# Mutations at the interface of a minibinder with a rosid AMP-binding enzyme domain

## The covered surface

The binder covered a mixed surface on the target, an AMP-binding enzyme C-terminal domain-containing protein from rosids. Strands rich in valine and proline formed a nonpolar patch, bordered by an acidic loop and the N-terminal segment. Beside them lay a helix that presented charged side chains at one end and aliphatic ones further along.

Target sequence: MQVPPAELEHLLHTNPEIDDVAVVPYPDEEAGQIPMAFVVRKPGSNITAAQVMEFVAEQVSPYKKIRRVSFINSIPKSPSGKILRRELVAYALSNGSSKL

Starting design, a minibinder of 94 residues: QRLGAGDEARFHVVVRADGRPDVFTVTVRGDRVVIDYARPPPGEEVEPDLAALPLLSAAQRERARRRAREFVYWIFDADELPDAYRQVDAAFAQ

Co-folded model of the target and the binder:
Amino acid sequence: MQVPPAELEHLLHTNPEIDDVAVVPYPDEEAGQIPMAFVVRKPGSNITAAQVMEFVAEQVSPYKKIRRVSFINSIPKSPSGKILRRELVAYALSNGSSKL
Amino acid sequence: QRLGAGDEARFHVVVRADGRPDVFTVTVRGDRVVIDYARPPPGEEVEPDLAALPLLSAAQRERARRRAREFVYWIFDADELPDAYRQVDAAFAQ
């Protein structure tokens, strides 16, 4: 699987209900890993995980589909604005026991 | 020893890009490779555990190496990638 996270992040940023997003790998027995999205909703938005996944699924090939979504208040970033992707993936894989 | 058809090998590859360890738990079963990931707190000592690596066939080892590099590609910054790849490749060359 060769899915750069930036492609999916760019796509998700076009959704008017989404304020910010980061895409990380999540382990999968069959595919090895699948895309997972951390999503920050715009204020007042009620967009659901199913709606996020459907939005992407309509626009990408099946192996690029977002198959896991988590909603968070903000995407952790360095002072230069880089997504701290390793922190997010460690959090996702600890089932929430790792601190953001 | 060699893995039986339904058996799995599990081992830990450690990459140090920014002074903190990035720990990749690699599980191999047949032609499947699954990568789990953890980022221990700063200052925690973590050692690689590669004892299961010799159980892999050449094909399984190469597949596992490629999957680890793909995971690294996804999560490391571009300027960190050459060093992270070097460490992954060195671990699998054991």

In the starting design, the binder's first helix laid F71, W74 and I75 around target P25. W74 also reached target V3, P5, V24 and P35, and made a hydrogen bond to the backbone of V23. From the binder's third strand, Y37 rested against R86, V89 and A90 of the target helix. Binder D18, D22 and E80 formed salt bridges with target R86, while binder R20 and R39 paired with target E87.

All structures and effects described here came from computation, and none was measured experimentally. Each variant was made from the best design so far and compared with it.

## The first helix and third strand of the binder

The first variant combined F71Y, Y73Q and F76Y, and was a better predicted binder than the starting design. In the first helix, F71 had lain against target P25 and V89, whereas Y71 kept P25 and met Q33 in place of V89. Y73 had only grazed target P4, and the flexible amide of Q73 formed a hydrogen bond with target Q2. In the following loop, Y76 leaned on target R86 as the phenylalanine had. The new hydrogen bond may have helped, but the gain could not be assigned to any single mutation. All three were carried forward.

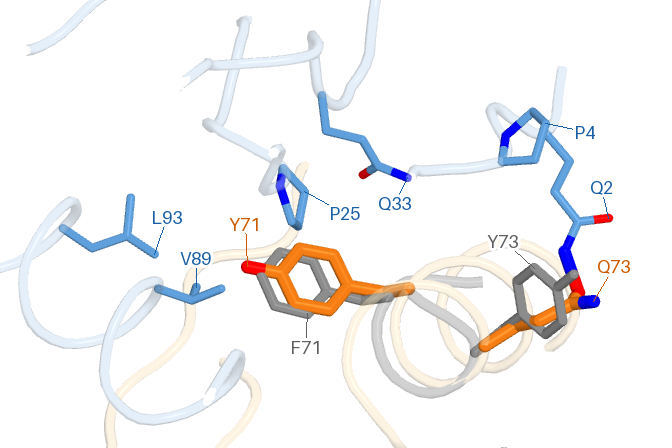
Binder mutations F71Y and Y73Q near target Q2, P4, P25, Q33 and V89, with old side chains in gray, new ones in orange and target residues in blue. The close-ups each come from a single predicted structure, whose polar contacts are dashed; the discussion ignores those that don't recur across predictions.

Predicted binding became stronger with D36W, in the third strand. The aspartate had scarcely reached target L93, while the tryptophan lay against both L93 and P27. These nonpolar residues offer a carboxylate no partner, and the broad indole ring probably helped by covering them, spanning the target's strand and helix. W36 was retained.

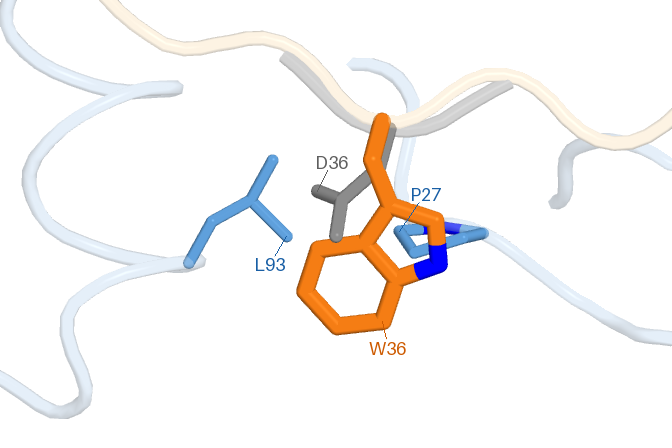
Binder mutation D36W beside target P27 and L93.

I75L, in the first helix, was predicted to destabilize the complex greatly. Isoleucine had contacted target P25 and R86, and leucine kept these while adding R85 and V89. Elsewhere, binder W74 gained contact with target V23, and the hydrogen bond from binder Q73 to target Q2 was lost. The contacts did not readily explain so large a penalty. Moving the side chain's branch point may have altered how the helix sat on the target. Isoleucine was kept.

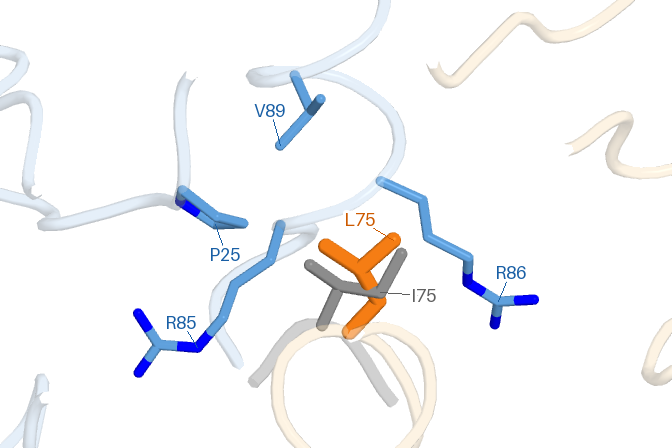
Binder mutation I75L among target P25, R85, R86 and V89.

Together, R32Y, Y71T and D77S gave a much poorer predicted binder. Binder R32 had only brushed target E29 and E30, and D77 had done the same with target K82, whereas Y71 had sat against target P25 and Q33. The variant could not be placed reliably on the target, so its new contacts were unknown. Replacing an aromatic ring with a short threonine was a plausible cause, although the other mutations could have contributed. None was retained.

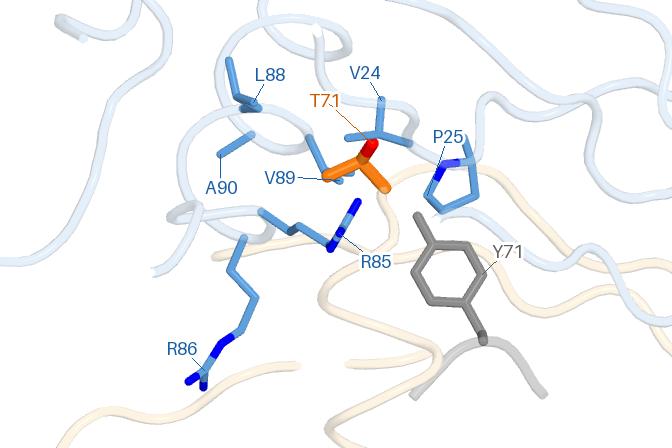
Binder mutation Y71T, with the variant laid onto the earlier design's pose, near target residues including P25, R86 and V89.

A variant carrying D22K, V33M and Y71D was far less likely to bind, by the model, and was set aside. In the second strand, D22 had formed a salt bridge with target R86, and in the third, V33 had made marginal contact with target G32. No dependable arrangement of the new complex emerged. In the old arrangement, lysine would have faced a like charge, and aspartate would have replaced the ring of Y71 beside nonpolar target P25. Either could have been costly, but the three mutations were not separated.

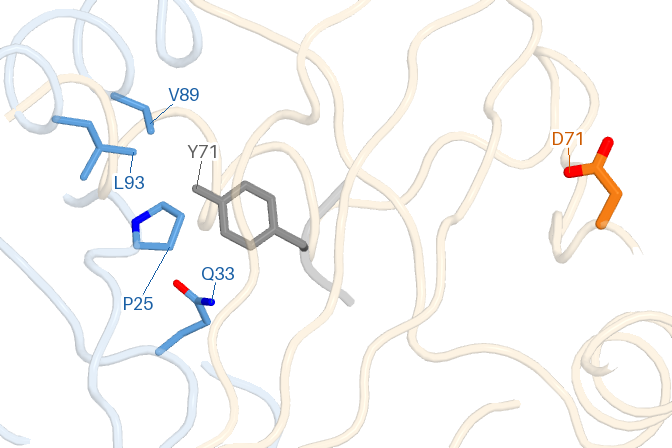
Binder mutation Y71D, with the variant laid onto the earlier design's pose, beside target P25, Q33, V89 and L93.

## Aromatic residues against the target helix

Y37F was predicted to stabilize the complex. This third-strand position contacted target R86, V89 and A90 both before and after the mutation, so a change of partners did not account for the gain. The site consists largely of aliphatic groups, and removing the hydroxyl may have spared the cost of taking a polar group out of water while preserving the ring's fit. F37 became part of the best design so far.

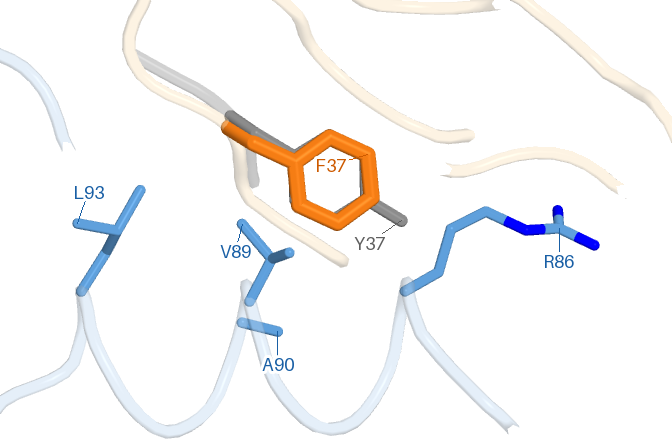
Binder mutation Y37F against target R86, V89, A90 and L93.

With Y76V, predicted binding was much weaker. The tyrosine, in the loop after the first helix, had lain against target R86, and the valine variant had no reliably modelled position on the target. Aromatic rings can lie along an arginine side chain and interact favorably with its charge. Both phenylalanine and tyrosine had made this contact, which suggested that valine lacked the necessary reach or flat surface. Y76 stayed.

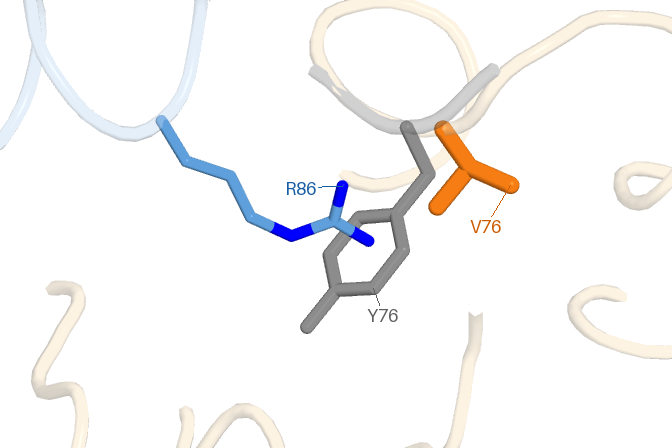
Binder mutation Y76V next to target R86.

Combining D22E, W36F and Y76D produced a far poorer predicted binder, which was not carried forward. Binder D22 and Y76 had both engaged target R86, and W36 had covered target P27 and L93. The new complex was too uncertain for contacts to be assigned. D22E preserved the charge on a longer side chain, W36F reduced the ring area, and Y76D exchanged a ring for an acid. The outcome agreed with a need for an aromatic residue at position 76, without isolating it.

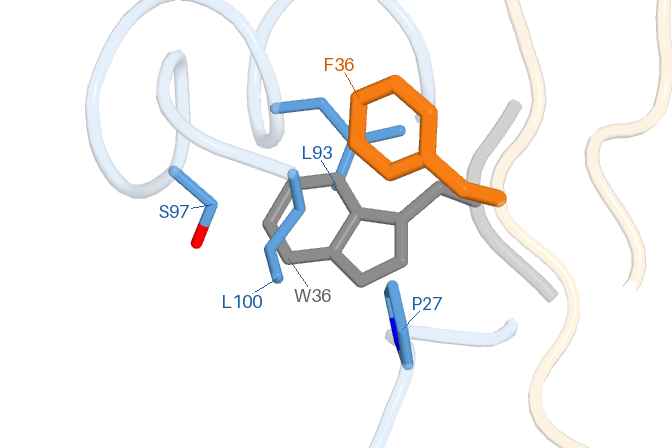
Binder mutation W36F with target P27, L93, S97 and L100.

## The acidic loop and the charged rim

Introducing E8R, R32K and E80Q left predicted binding about the same. Binder E8, in a loop, had lacked a consistent partner, and R8 formed a salt bridge with target E29. Where R32 had only skimmed the acidic loop, K32 lay against target E30 and paired with its charge. In the second helix, the salt bridge from E80 to target R86 became a hydrogen bond from Q80. Gains and losses might have cancelled, or each might have been small. The mutations were not adopted.

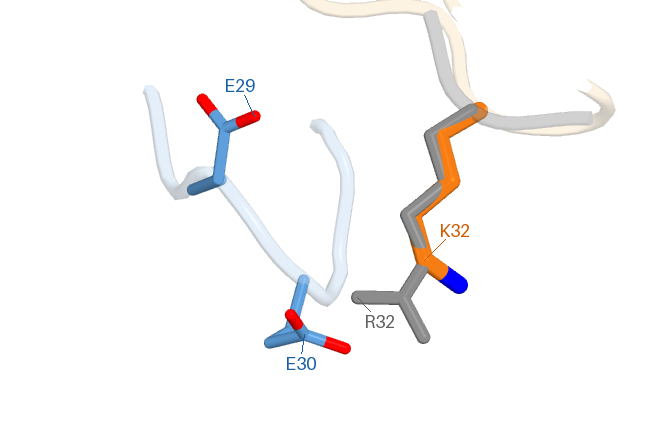
Binder mutation R32K, from the variant also carrying E8R and E80Q, beside target E29 and E30.

E8R alone was predicted neither to stabilize nor to destabilize the complex appreciably. This time the arginine, like the glutamate before it, made no persistent contact with the target. Its salt bridge to target E29 in the preceding variant therefore seemed not to be a dependable feature, and E8 was kept.

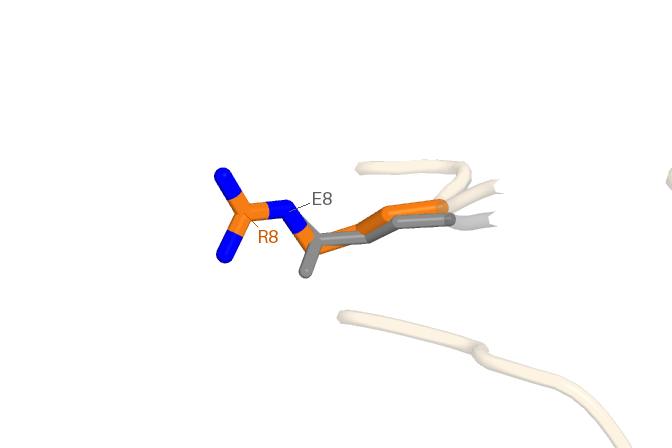
Binder mutation E8R, with no target residue close enough to be drawn.

R32K on its own gave a comparable predicted binder and was not retained. In place of the arginine's glancing contacts, lysine formed a salt bridge with target E30 and a hydrogen bond to its backbone. Binder E70 also came to rest against target Q2. Polar pairs at an interface edge compete with water, which may explain why the added contacts brought no clear benefit.

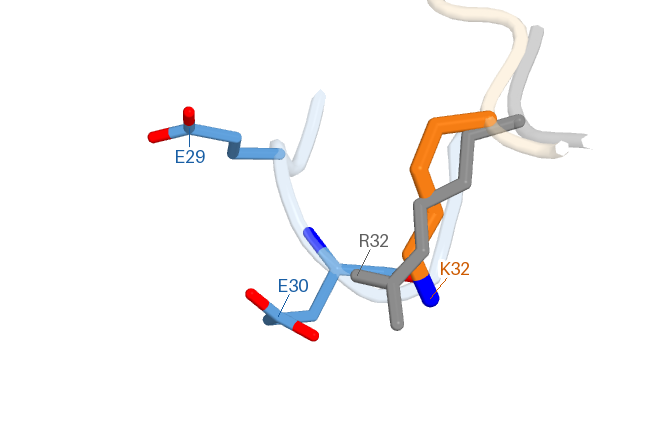
The single binder mutation R32K beside target E29 and E30.

The combination of R16E, R32K and E80Q was, by the model, about as likely to bind as the best design so far. Binder loop position 16 had no lasting target contact with either charge. K32 again engaged the side chain and backbone of target E30, and Q80 again replaced a salt bridge to target R86 with a hydrogen bond. The charge at position 80 thus appeared dispensable, at least alongside K32. The variant was not taken further.

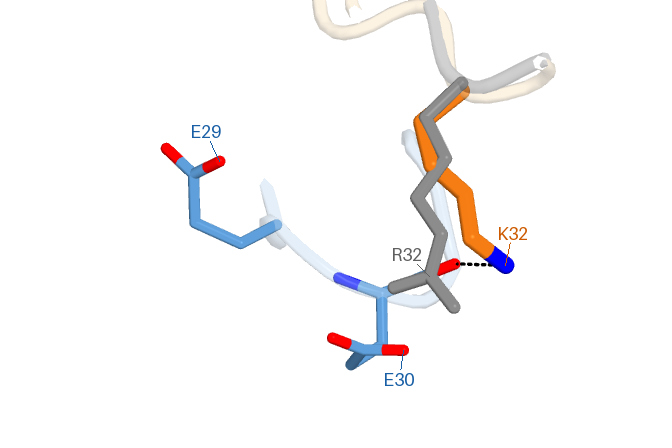
Binder mutation R32K, from the variant also carrying R16E and E80Q, near target E29 and E30.

## Around target R86 and the neighboring strands

F37R made predicted binding far weaker. The phenylalanine had covered target R86, V89 and A90, and with arginine the binder could not be positioned with confidence. The mutation would have brought a positive charge next to target R86 and onto a nonpolar stretch of helix. Taken with the preference for phenylalanine over tyrosine, this suggested that the site disfavored polarity. F37 remained.

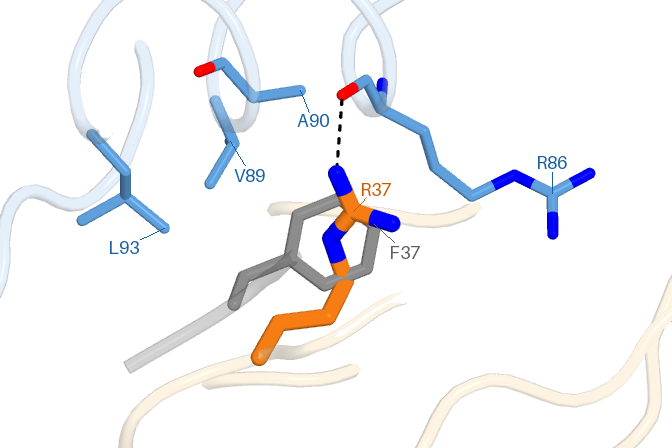
Binder mutation F37R against target R86, V89, A90 and L93.

Predicted binding was essentially unchanged by D18S. The aspartate, in a binder loop, had formed a salt bridge with target R86, while serine found no regular partner. Binder D22 and E80 also paired with that arginine in the best design so far, perhaps making D18 redundant. The mutation was not adopted.

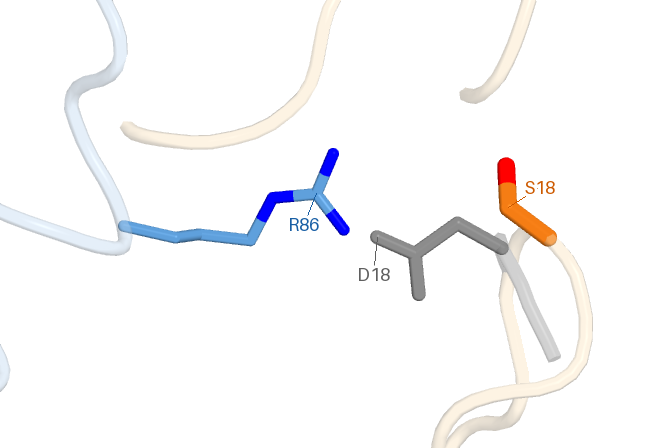
Binder mutation D18S near target R86.

Tested alone, R16E yielded neither a better nor a poorer predicted binder. Neither side chain at this loop position held a contact with the target, consistent with the small effect of reversing its charge. R16 was left in place.

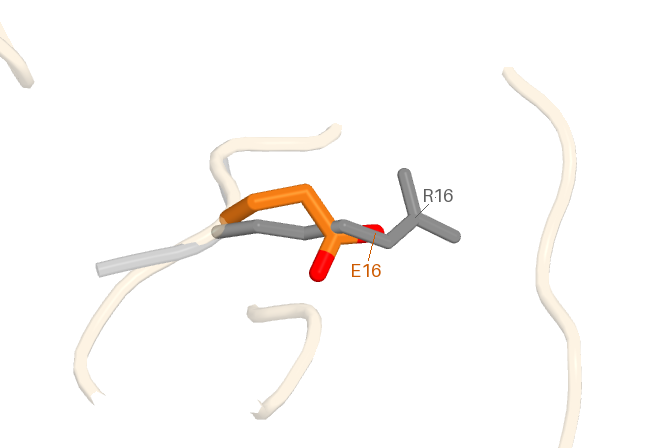
Binder mutation R16E, with no target residue near enough to be shown.

D18N, V33P and I35R were jointly predicted to destabilize the complex severely, and were discarded. Binder D18 had paired with target R86, V33 had lightly met target G32, and I35 had made a backbone hydrogen bond to target Q33. The variant's placement was unresolved. Because serine had been tolerated at position 18, the third-strand mutations seemed the likelier cause. Proline lacks a backbone amide hydrogen and often distorts strands, while arginine would have introduced a long, charged side chain in place of a nonpolar one.

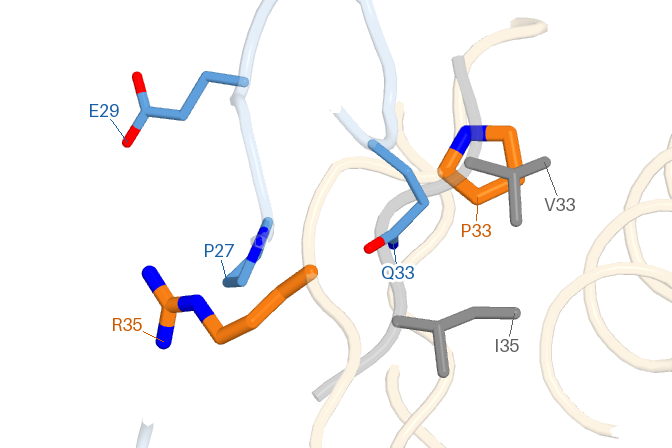
Binder mutations I35R and V33P, with the variant laid onto the earlier design's pose, near target P27, E29 and Q33.

With I75Y, the design was much less likely to bind, by the model. Isoleucine had fitted against target P25 and R86, and no trustworthy bound structure was obtained with tyrosine. The ring may have been too large, but leucine, which matches isoleucine in size, had also fared badly. The position therefore seemed sensitive to side-chain shape, and I75 was kept.

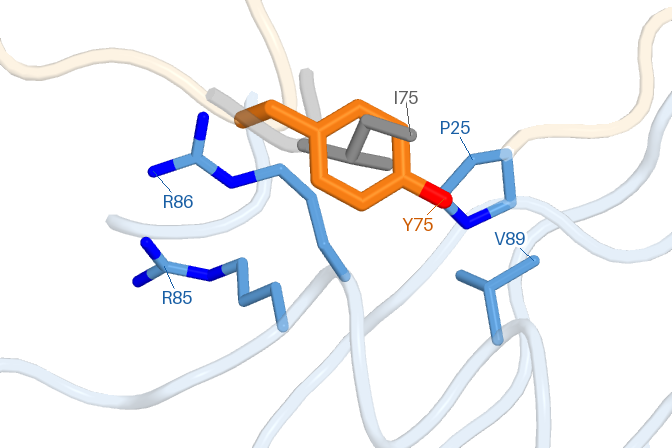
Binder mutation I75Y among target P25, R85, R86 and V89.

## The interface as a whole

The best design overall carried D36W, Y37F, F71Y, Y73Q and F76Y. It was a far better predicted binder than the starting design, and its interface was modelled with confidence.

Final sequence: QRLGAGDEARFHVVVRADGRPDVFTVTVRGDRVVIWFARPPPGEEVEPDLAALPLLSAAQRERARRRAREYVQWIYDADELPDAYRQVDAAFAQ

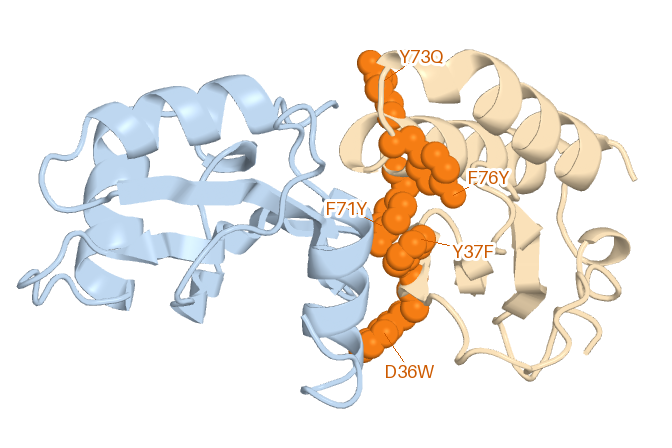
The whole final complex, with the target in pale blue, the binder in pale orange and side chains that differ from the start as orange spheres.

The predictions favored a binder that covered the target's proline-rich strands and adjacent helix with closely fitting, mostly aromatic side chains. Single mutations supported tryptophan at binder position 36 over target P27 and L93, phenylalanine at 37 against R86, V89 and A90, isoleucine at 75 against P25 and R86, and an aromatic ring at 76 beside R86. Tyrosine at 71 and a hydrogen-bonding glutamine at 73 were supported only in combination with other mutations. Binder W74 contacted the nonpolar patch broadly, although it was never varied.

Around this center, the favored design kept acidic residues near target R86, basic ones near target E87, and a backbone hydrogen bond between binder I35 and target Q33. Losing the charge at binder position 18 or 80 was tolerated in the variants tried, and extra salt bridges to the target's acidic loop gave no clear predicted gain. The predictions argued against arginine at binder position 37, a reshaped or larger side chain at 75, and loss of the ring at 76. Less directly, the combined variants cautioned against small polar residues at 71, a positive charge at 22, and proline at 33 or arginine at 35 in the third strand.